# A minibinder against a fructose phosphotransferase from Vibrionaceae

The surface this binder covers is made of a short loop, the helix that follows it, and a neighbouring loop that carries a methionine. It is largely hydrophobic, with acidic side chains around the rim. It belongs to a protein-N(pi)-phosphohistidine--D-fructose phosphotransferase from Vibrionaceae, of which our sequence may be a single domain. The binder is a helical protein of 94 residues. Every structure and binding effect described here is computed, and none has been measured.

Target sequence: MKVVAITACHTGIAHCYMAADRLVEAARTLNIQIKVETQGAMGIENKISEREFDSADHILLATEITPSESDRYAGKTLTITSVQEAINHPIALLKKFK

Starting binder: SEEERIRETVRALLDDIEVIRENPGMSERVRRRILRPLAHQVRELIRNPRVRGRVPDSADFMERLIEAYEEGRDVSMEEIIDELERFLRDLARN

Structure prediction before any mutation:
Amino acid sequence: MKVVAITACHTGIAHCYMAADRLVEAARTLNIQIKVETQGAMGIENKISEREFDSADHILLATEITPSESDRYAGKTLTITSVQEAINHPIALLKKFK
Amino acid sequence: SEEERIRETVRALLDDIEVIRENPGMSERVRRRILRPLAHQVRELIRNPRVRGRVPDSADFMERLIEAYEEGRDVSMEEIIDELERFLRDLARN
């Protein structure tokens, strides 16, 4: 199972990076393949390609704002959550995909 | 205004440091990933003449400390985080 996720910062710079780390750790625990893009003060990092969005089984947005370059996943089914939920309950979030 | 922008930036950066301190299980790799943009933002604050005028000695010290840390000279991650917080709180008071 492949998951792609975007974490995007609305305020500050630490929360989206921590959410990304928590999601990677949780995916490893659940034996889930994941790629997590961050959109923060340093711009887009670990960018997910349109092809990667197309081939993913699930798309997770952990953000309170619309991520940049959203056309990459236009028309696709999304799971949307907050950055805080991804920090606090990353395993519960990813279990929903199983 | 410029003063409001500075205060908002300082508050946001202090909140980020609190996230680091409240999560002691955070890996060193993630701390480095957060610290890089944090140090960048503080360096931008130091370049602002309003900031440098208010806390000139603190700004000079912090600038040299960030440079030393980035060059791998005798500055631990804990030290740079502590001194970033001290600088931001000093700036907020002045």

On the target, the first loop supplies T11, G12 and I13, the helix supplies A14, H15, Y17, M18, D21 and E25, and the second loop supplies A41, M42 and E45. In the starting model, the binder's first helix lies against target residues 12 to 15, its connecting loop covers M18, and its second helix runs past D21, Y17 and I13 to M42. Each mutant is built on the running best and compared with it.

## The rim near the target's D21

We begin with V30→N, in the binder's second helix, where the valine rests against the target's D21. The predicted grip of this mutant on the target loosens. The model no longer settles on a reliable pose, so there are no new contacts to inspect. Asparagine is more polar than valine and a poor helix former, and it may simply make a worse cover for this edge of the site. V30 stays.

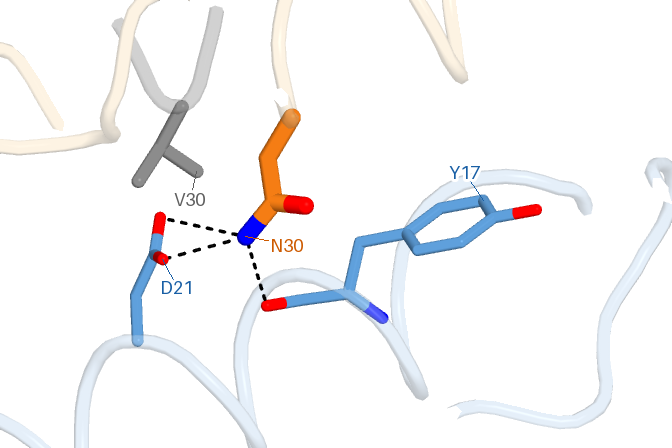
The V30→N site beside target Y17 and D21, with the old side chain in gray, the new one in orange and target residues in blue. Here and below, any dashes link polar atoms that lie close in one sampled model; the text goes by what most predictions agree on, which may be fewer bonds.

Next is S27→A, in the loop between the binder's first two helices, where the serine has no lasting contact with the target. Binding holds steady, per the model. Alanine makes no lasting contact either, which suggests that the hydroxyl contributes little here. The starting design remains the running best.

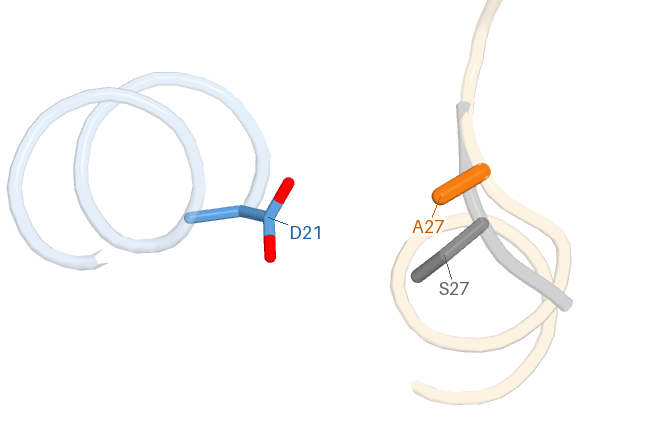
The S27→A site with target D21.

## Around the target's I13 and A14

D16→N changes a residue in the binder's first helix that lies against target G12, I13 and A14 and hydrogen-bonds to the backbone of the last two. The mutation seems to enhance predicted affinity greatly. Asparagine still sits on I13 and A14 and keeps the bond to the A14 backbone, though the G12 contact and the bond to I13 disappear. Elsewhere, binder I34 now reaches target I13, and binder R36 settles on target M42.

The two side chains are almost the same shape, so charge is the likely difference. Burying a carboxylate beside hydrophobic residues means stripping away tightly held water, whereas a neutral amide can accept a backbone hydrogen bond at less cost. N16 is carried forward.

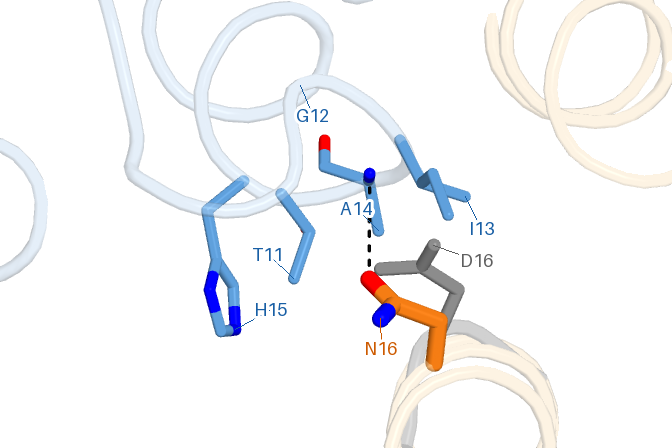
The D16→N site against target T11, G12, I13, A14 and H15.

I34→V removes one carbon from a side chain in the binder's second helix that touches target I13, A14 and Y17. Against the target, this mutant is predicted to perform far worse than the running best. Valine reaches only A14. Binder L13 comes to rest on target I13, but binder V19 leaves A14 and binder R33 loses a hydrogen bond to target T38. I read this as a snug hydrophobic fit, in which a shorter side chain leaves a gap and its neighbours shift. We keep I34.

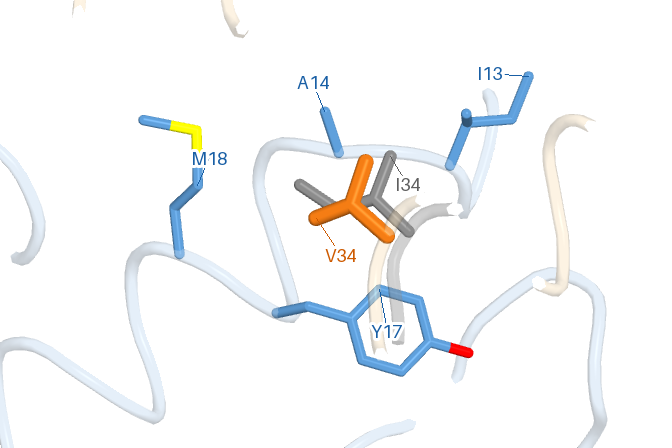
The I34→V site among target I13, A14, Y17 and M18.

## The binder's charged surface

R64→E reverses a charge in the binder's fourth helix, where the arginine makes no sustained contact with the target. In the prediction, the mutant's grip neither tightens nor loosens. Glutamate also stays clear of the target, as one would expect this far from the interface, and the mutation is not adopted at this step.

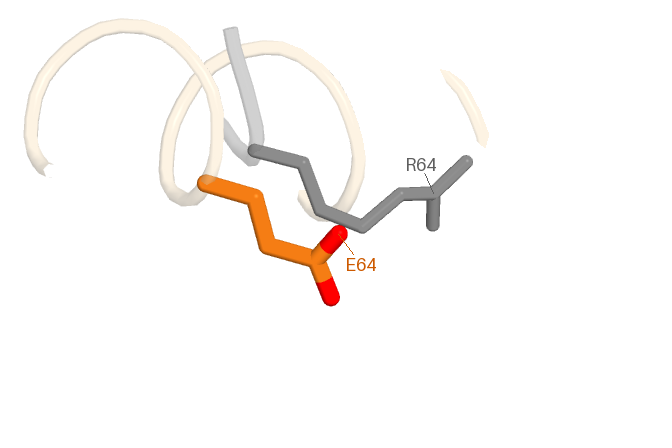
The R64→E site, with no target residue near enough to be drawn.

R29→N replaces an arginine in the binder's second helix that forms a salt bridge with target D21. Modelled binding stays about level. The asparagine has no persistent partner on the target, so the bridge is lost at no evident cost. Exposed ion pairs often contribute little, because water solvates the separated charges well, and that may be the case here. The running best retains R29.

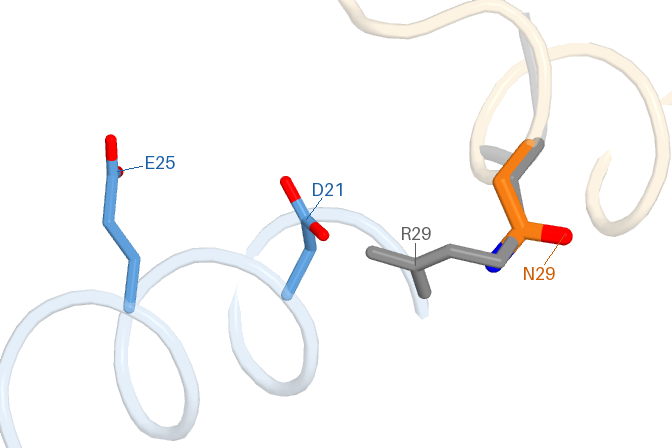
The R29→N site with target D21 and E25.

## The hydrophobic face, from I13 to M18 and M42

P37→F puts an aromatic ring in the binder's second helix, where the proline nestles against target I13, Y17 and M42. This seems to diminish predicted affinity. Phenylalanine touches I13, A41 and M42, but no longer Y17.

The rest of the interface rearranges too. Binder N16 gains a hydrogen bond to the target's I13 backbone, S27 gains one to D21, and V30 meets Y17. Meanwhile binder N16 and I34 stop packing against I13, and V19 comes off M18. The ring is probably too bulky for the proline's place and disturbs the fit around it. P37 stays.

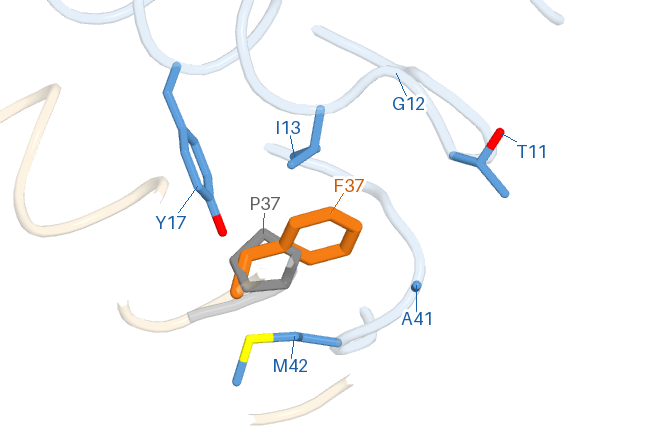
The P37→F site with target T11, G12, I13, Y17, A41 and M42.

V19→I adds one carbon in the binder's first helix, where the valine lies across target A14, H15 and M18. The model has this mutant performing better against the target than the running best. Isoleucine touches the same residues, so the gain involves no new partner. Most likely the longer side chain fills the existing space more completely and buries more nonpolar surface. I19 joins N16 in the running best.

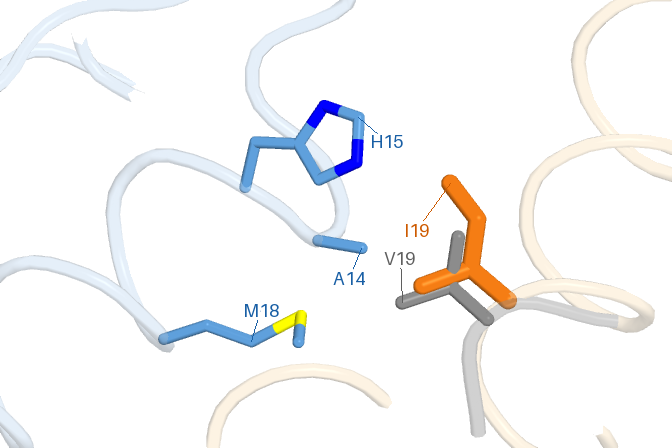
The V19→I site over target A14, H15 and M18.

P37→I returns to the binder proline that sits on target I13, Y17 and M42. The computed grip on the target weakens. Isoleucine keeps all of the proline's partners, but binder R36 loses both its contact with target M42 and its salt bridge to E45. Binder R33 takes up E45 instead, while binder N23 meets M18 and S27 bonds to D21. As with phenylalanine, a larger side chain appears to displace its neighbours, and the contacts gained do not seem to compensate. The proline is retained.

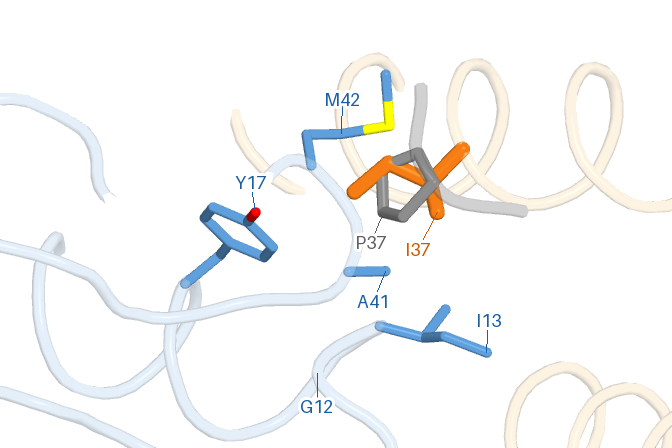
The P37→I site with target G12, I13, Y17, A41 and M42.

I34→K/L38→V changes two residues of the binder's second helix together. In the running best, I34 sits on target I13 and A14, and L38 just grazes I13. Predicted binding drops sharply, and the model finds no trustworthy pose for the complex. A lysine charge in a hydrophobic patch is a plausible cause, given how sensitive position 34 is to valine. But the shorter residue at 38 could also matter, and this mutant cannot separate the two. Neither mutation is kept.

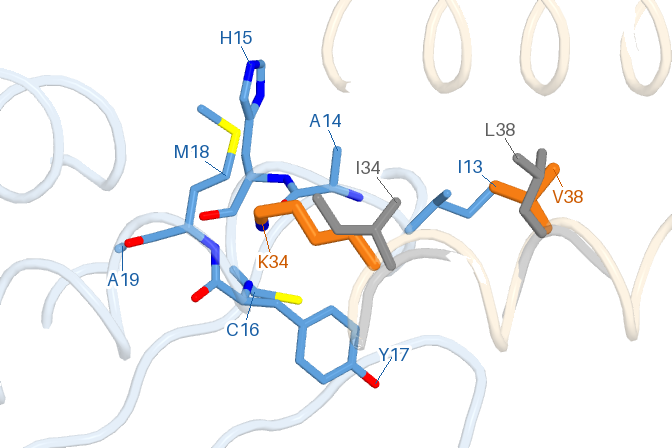
The I34→K/L38→V mutant laid onto the earlier design's pose, with target I13, A14, H15, C16, Y17, M18 and A19.

L13→I swaps a leucine in the binder's first helix for its isomer. The leucine only brushes the target's I13, which happens to share its number. The swap seems to diminish affinity severely in the model. The new isoleucine has no stable contact with the target. Binder A12 picks up target T11, and binder L38 and Q41 pick up target I13, but binder I19 loses A14.

So slight an original contact hardly explains so large an effect. Perhaps the leucine helps set the binder's helices in place, and a side chain branched closer to the backbone shifts them. L13 stays.

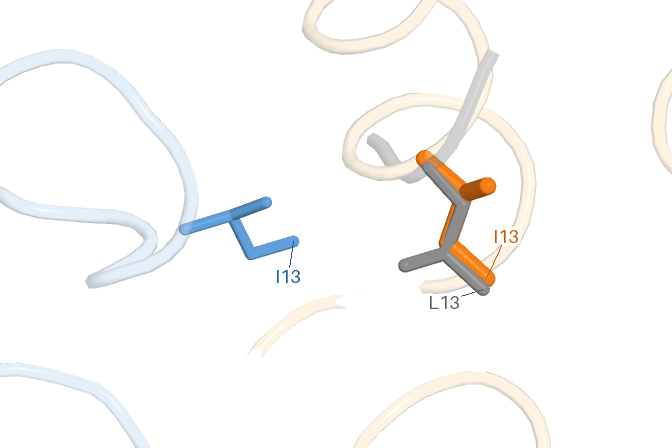
The binder's L13→I site beside the target's I13.

## The target's Y17 and the binder's periphery

R33→K alters a residue in the binder's second helix that lies against the ring of target Y17. This mutant is predicted to outperform the running best. Lysine rests on the same tyrosine and keeps the positive charge, so the contacts do not explain the improvement. Its slimmer end may fit more easily beside the ring, but that is a guess. K33 is carried forward.

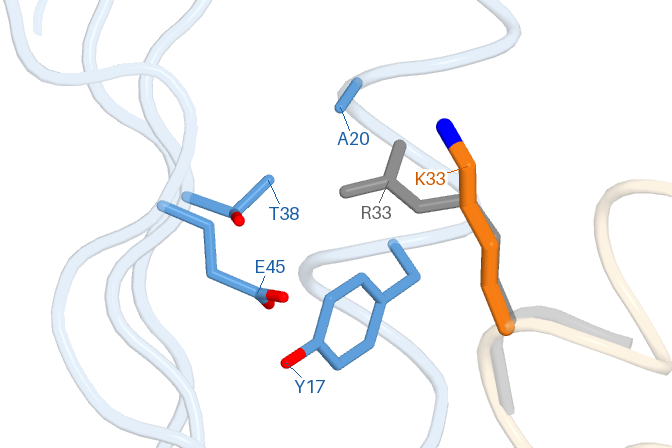
The R33→K site with target Y17, A20, T38 and E45.

S27→P/R64→E pairs a mutation in the binder's loop, where the serine now skims target D21, with the charge reversal at the distant R64. The modelled grip of the double mutant tightens. Proline touches D21 just as lightly and E64 remains away from the target, so again the contacts offer no explanation.

Proline restricts the backbone and might stiffen the loop in a useful shape, which alanine would not do. However, it is never tested alone, and the neutral result for R64→E comes from an earlier background, so I would credit neither individually. Both enter the running best.

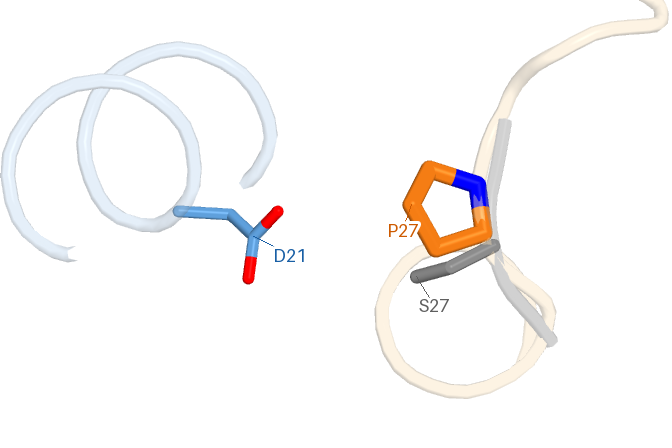
The S27→P site of the double mutant, with target D21.

## The edges of the patch around the target's I13

P37→A puts a smaller residue in place of the binder proline that contacts target I13, Y17 and M42. Binding is essentially unchanged, according to the model. Alanine touches only I13, while binder L13 closes on target I13 and binder Q41 on target A41. Taken with phenylalanine and isoleucine, this suggests that the position has a size limit and that the proline ring itself is dispensable. With no gain from alanine, P37 remains.

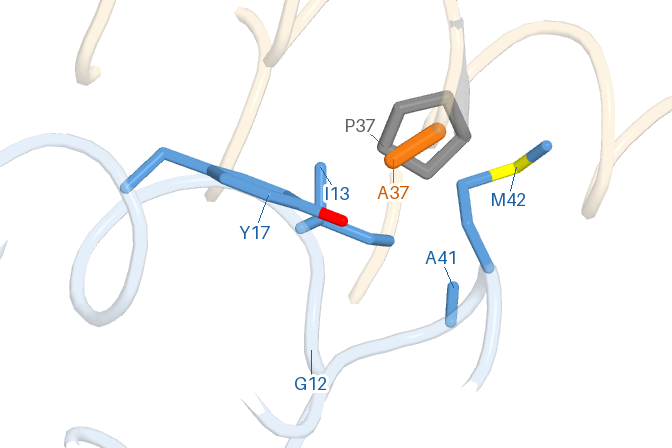
The P37→A site with target G12, I13, Y17, A41 and M42.

Q41→V lies farther along the binder's second helix, where the glutamine makes glancing contact with target A41. The mutation seems to leave predicted affinity intact. Valine lightly touches target I13 and A41. Binder I34 gains target M18, while both it and K33 lose Y17. These shifts may offset one another, and a nonpolar residue at this margin apparently buries too little to help. We keep Q41.

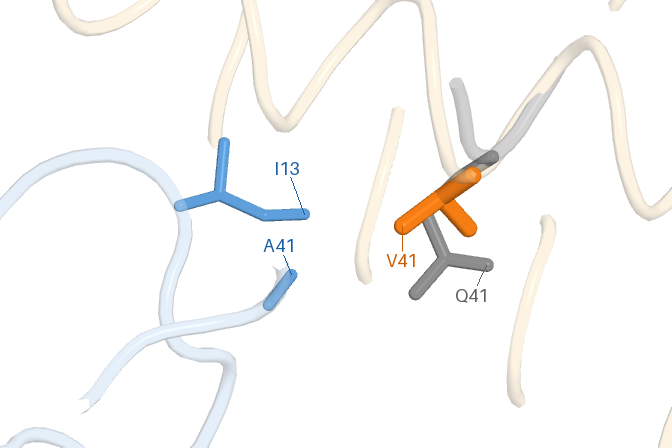
The binder's Q41→V site with target I13 and A41.

L13→R places a long, charged side chain in the binder's first helix, where the leucine is only in marginal contact with target I13. Against the target, this mutant is expected to fare far worse than the running best. No dependable pose emerges. Since a charged replacement and a near-identical hydrophobic one both do badly, the position probably needs leucine's particular shape, perhaps to support the binder's own packing. L13 is retained.

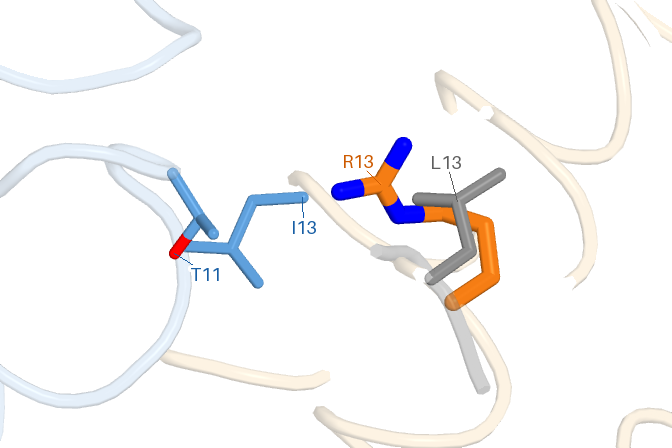
The binder's L13→R site with target T11 and I13.

## The whole interface

The best design overall carries D16→N/V19→I/S27→P/R33→K/R64→E. It is predicted to bind far better than the starting design, and its interface is modelled with confidence.

Final binder: SEEERIRETVRALLDNIEIIRENPGMPERVRRKILRPLAHQVRELIRNPRVRGRVPDSADFMEELIEAYEEGRDVSMEEIIDELERFLRDLARN

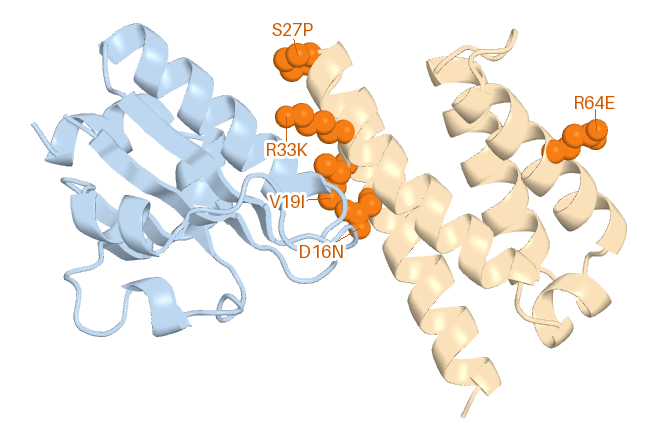
The final complex, with the target in pale blue, the binder in pale orange and the side chains that differ from the start as orange spheres.

The predictions favor a close-fitting hydrophobic cover over the target's I13, A14, Y17 and M18, anchored by a neutral polar residue. That anchor is asparagine at binder position 16, which hydrogen-bonds to target T11 and the A14 backbone and is strongly preferred to aspartate. The cover calls for isoleucine rather than valine at binder position 19, over A14, H15 and M18, and at 34, over I13, A14 and Y17. Binder M26 and V30 lie on M18, L38 on I13, and R36 and H40 on M42. Position 37 should stay small, as proline or alanine, and position 13 should stay leucine despite its slight contact.

At the rim, the models prefer lysine to arginine at binder position 33, against target Y17, and favor P27 and E64 as a pair. Binder R29 pairs with target D21 and E25, and R36 with E45, although R29 appears replaceable. What the predictions argue against is a negative charge at binder position 16, asparagine at 30, a shorter side chain at 34, bulk at 37, and isoleucine or arginine at 13.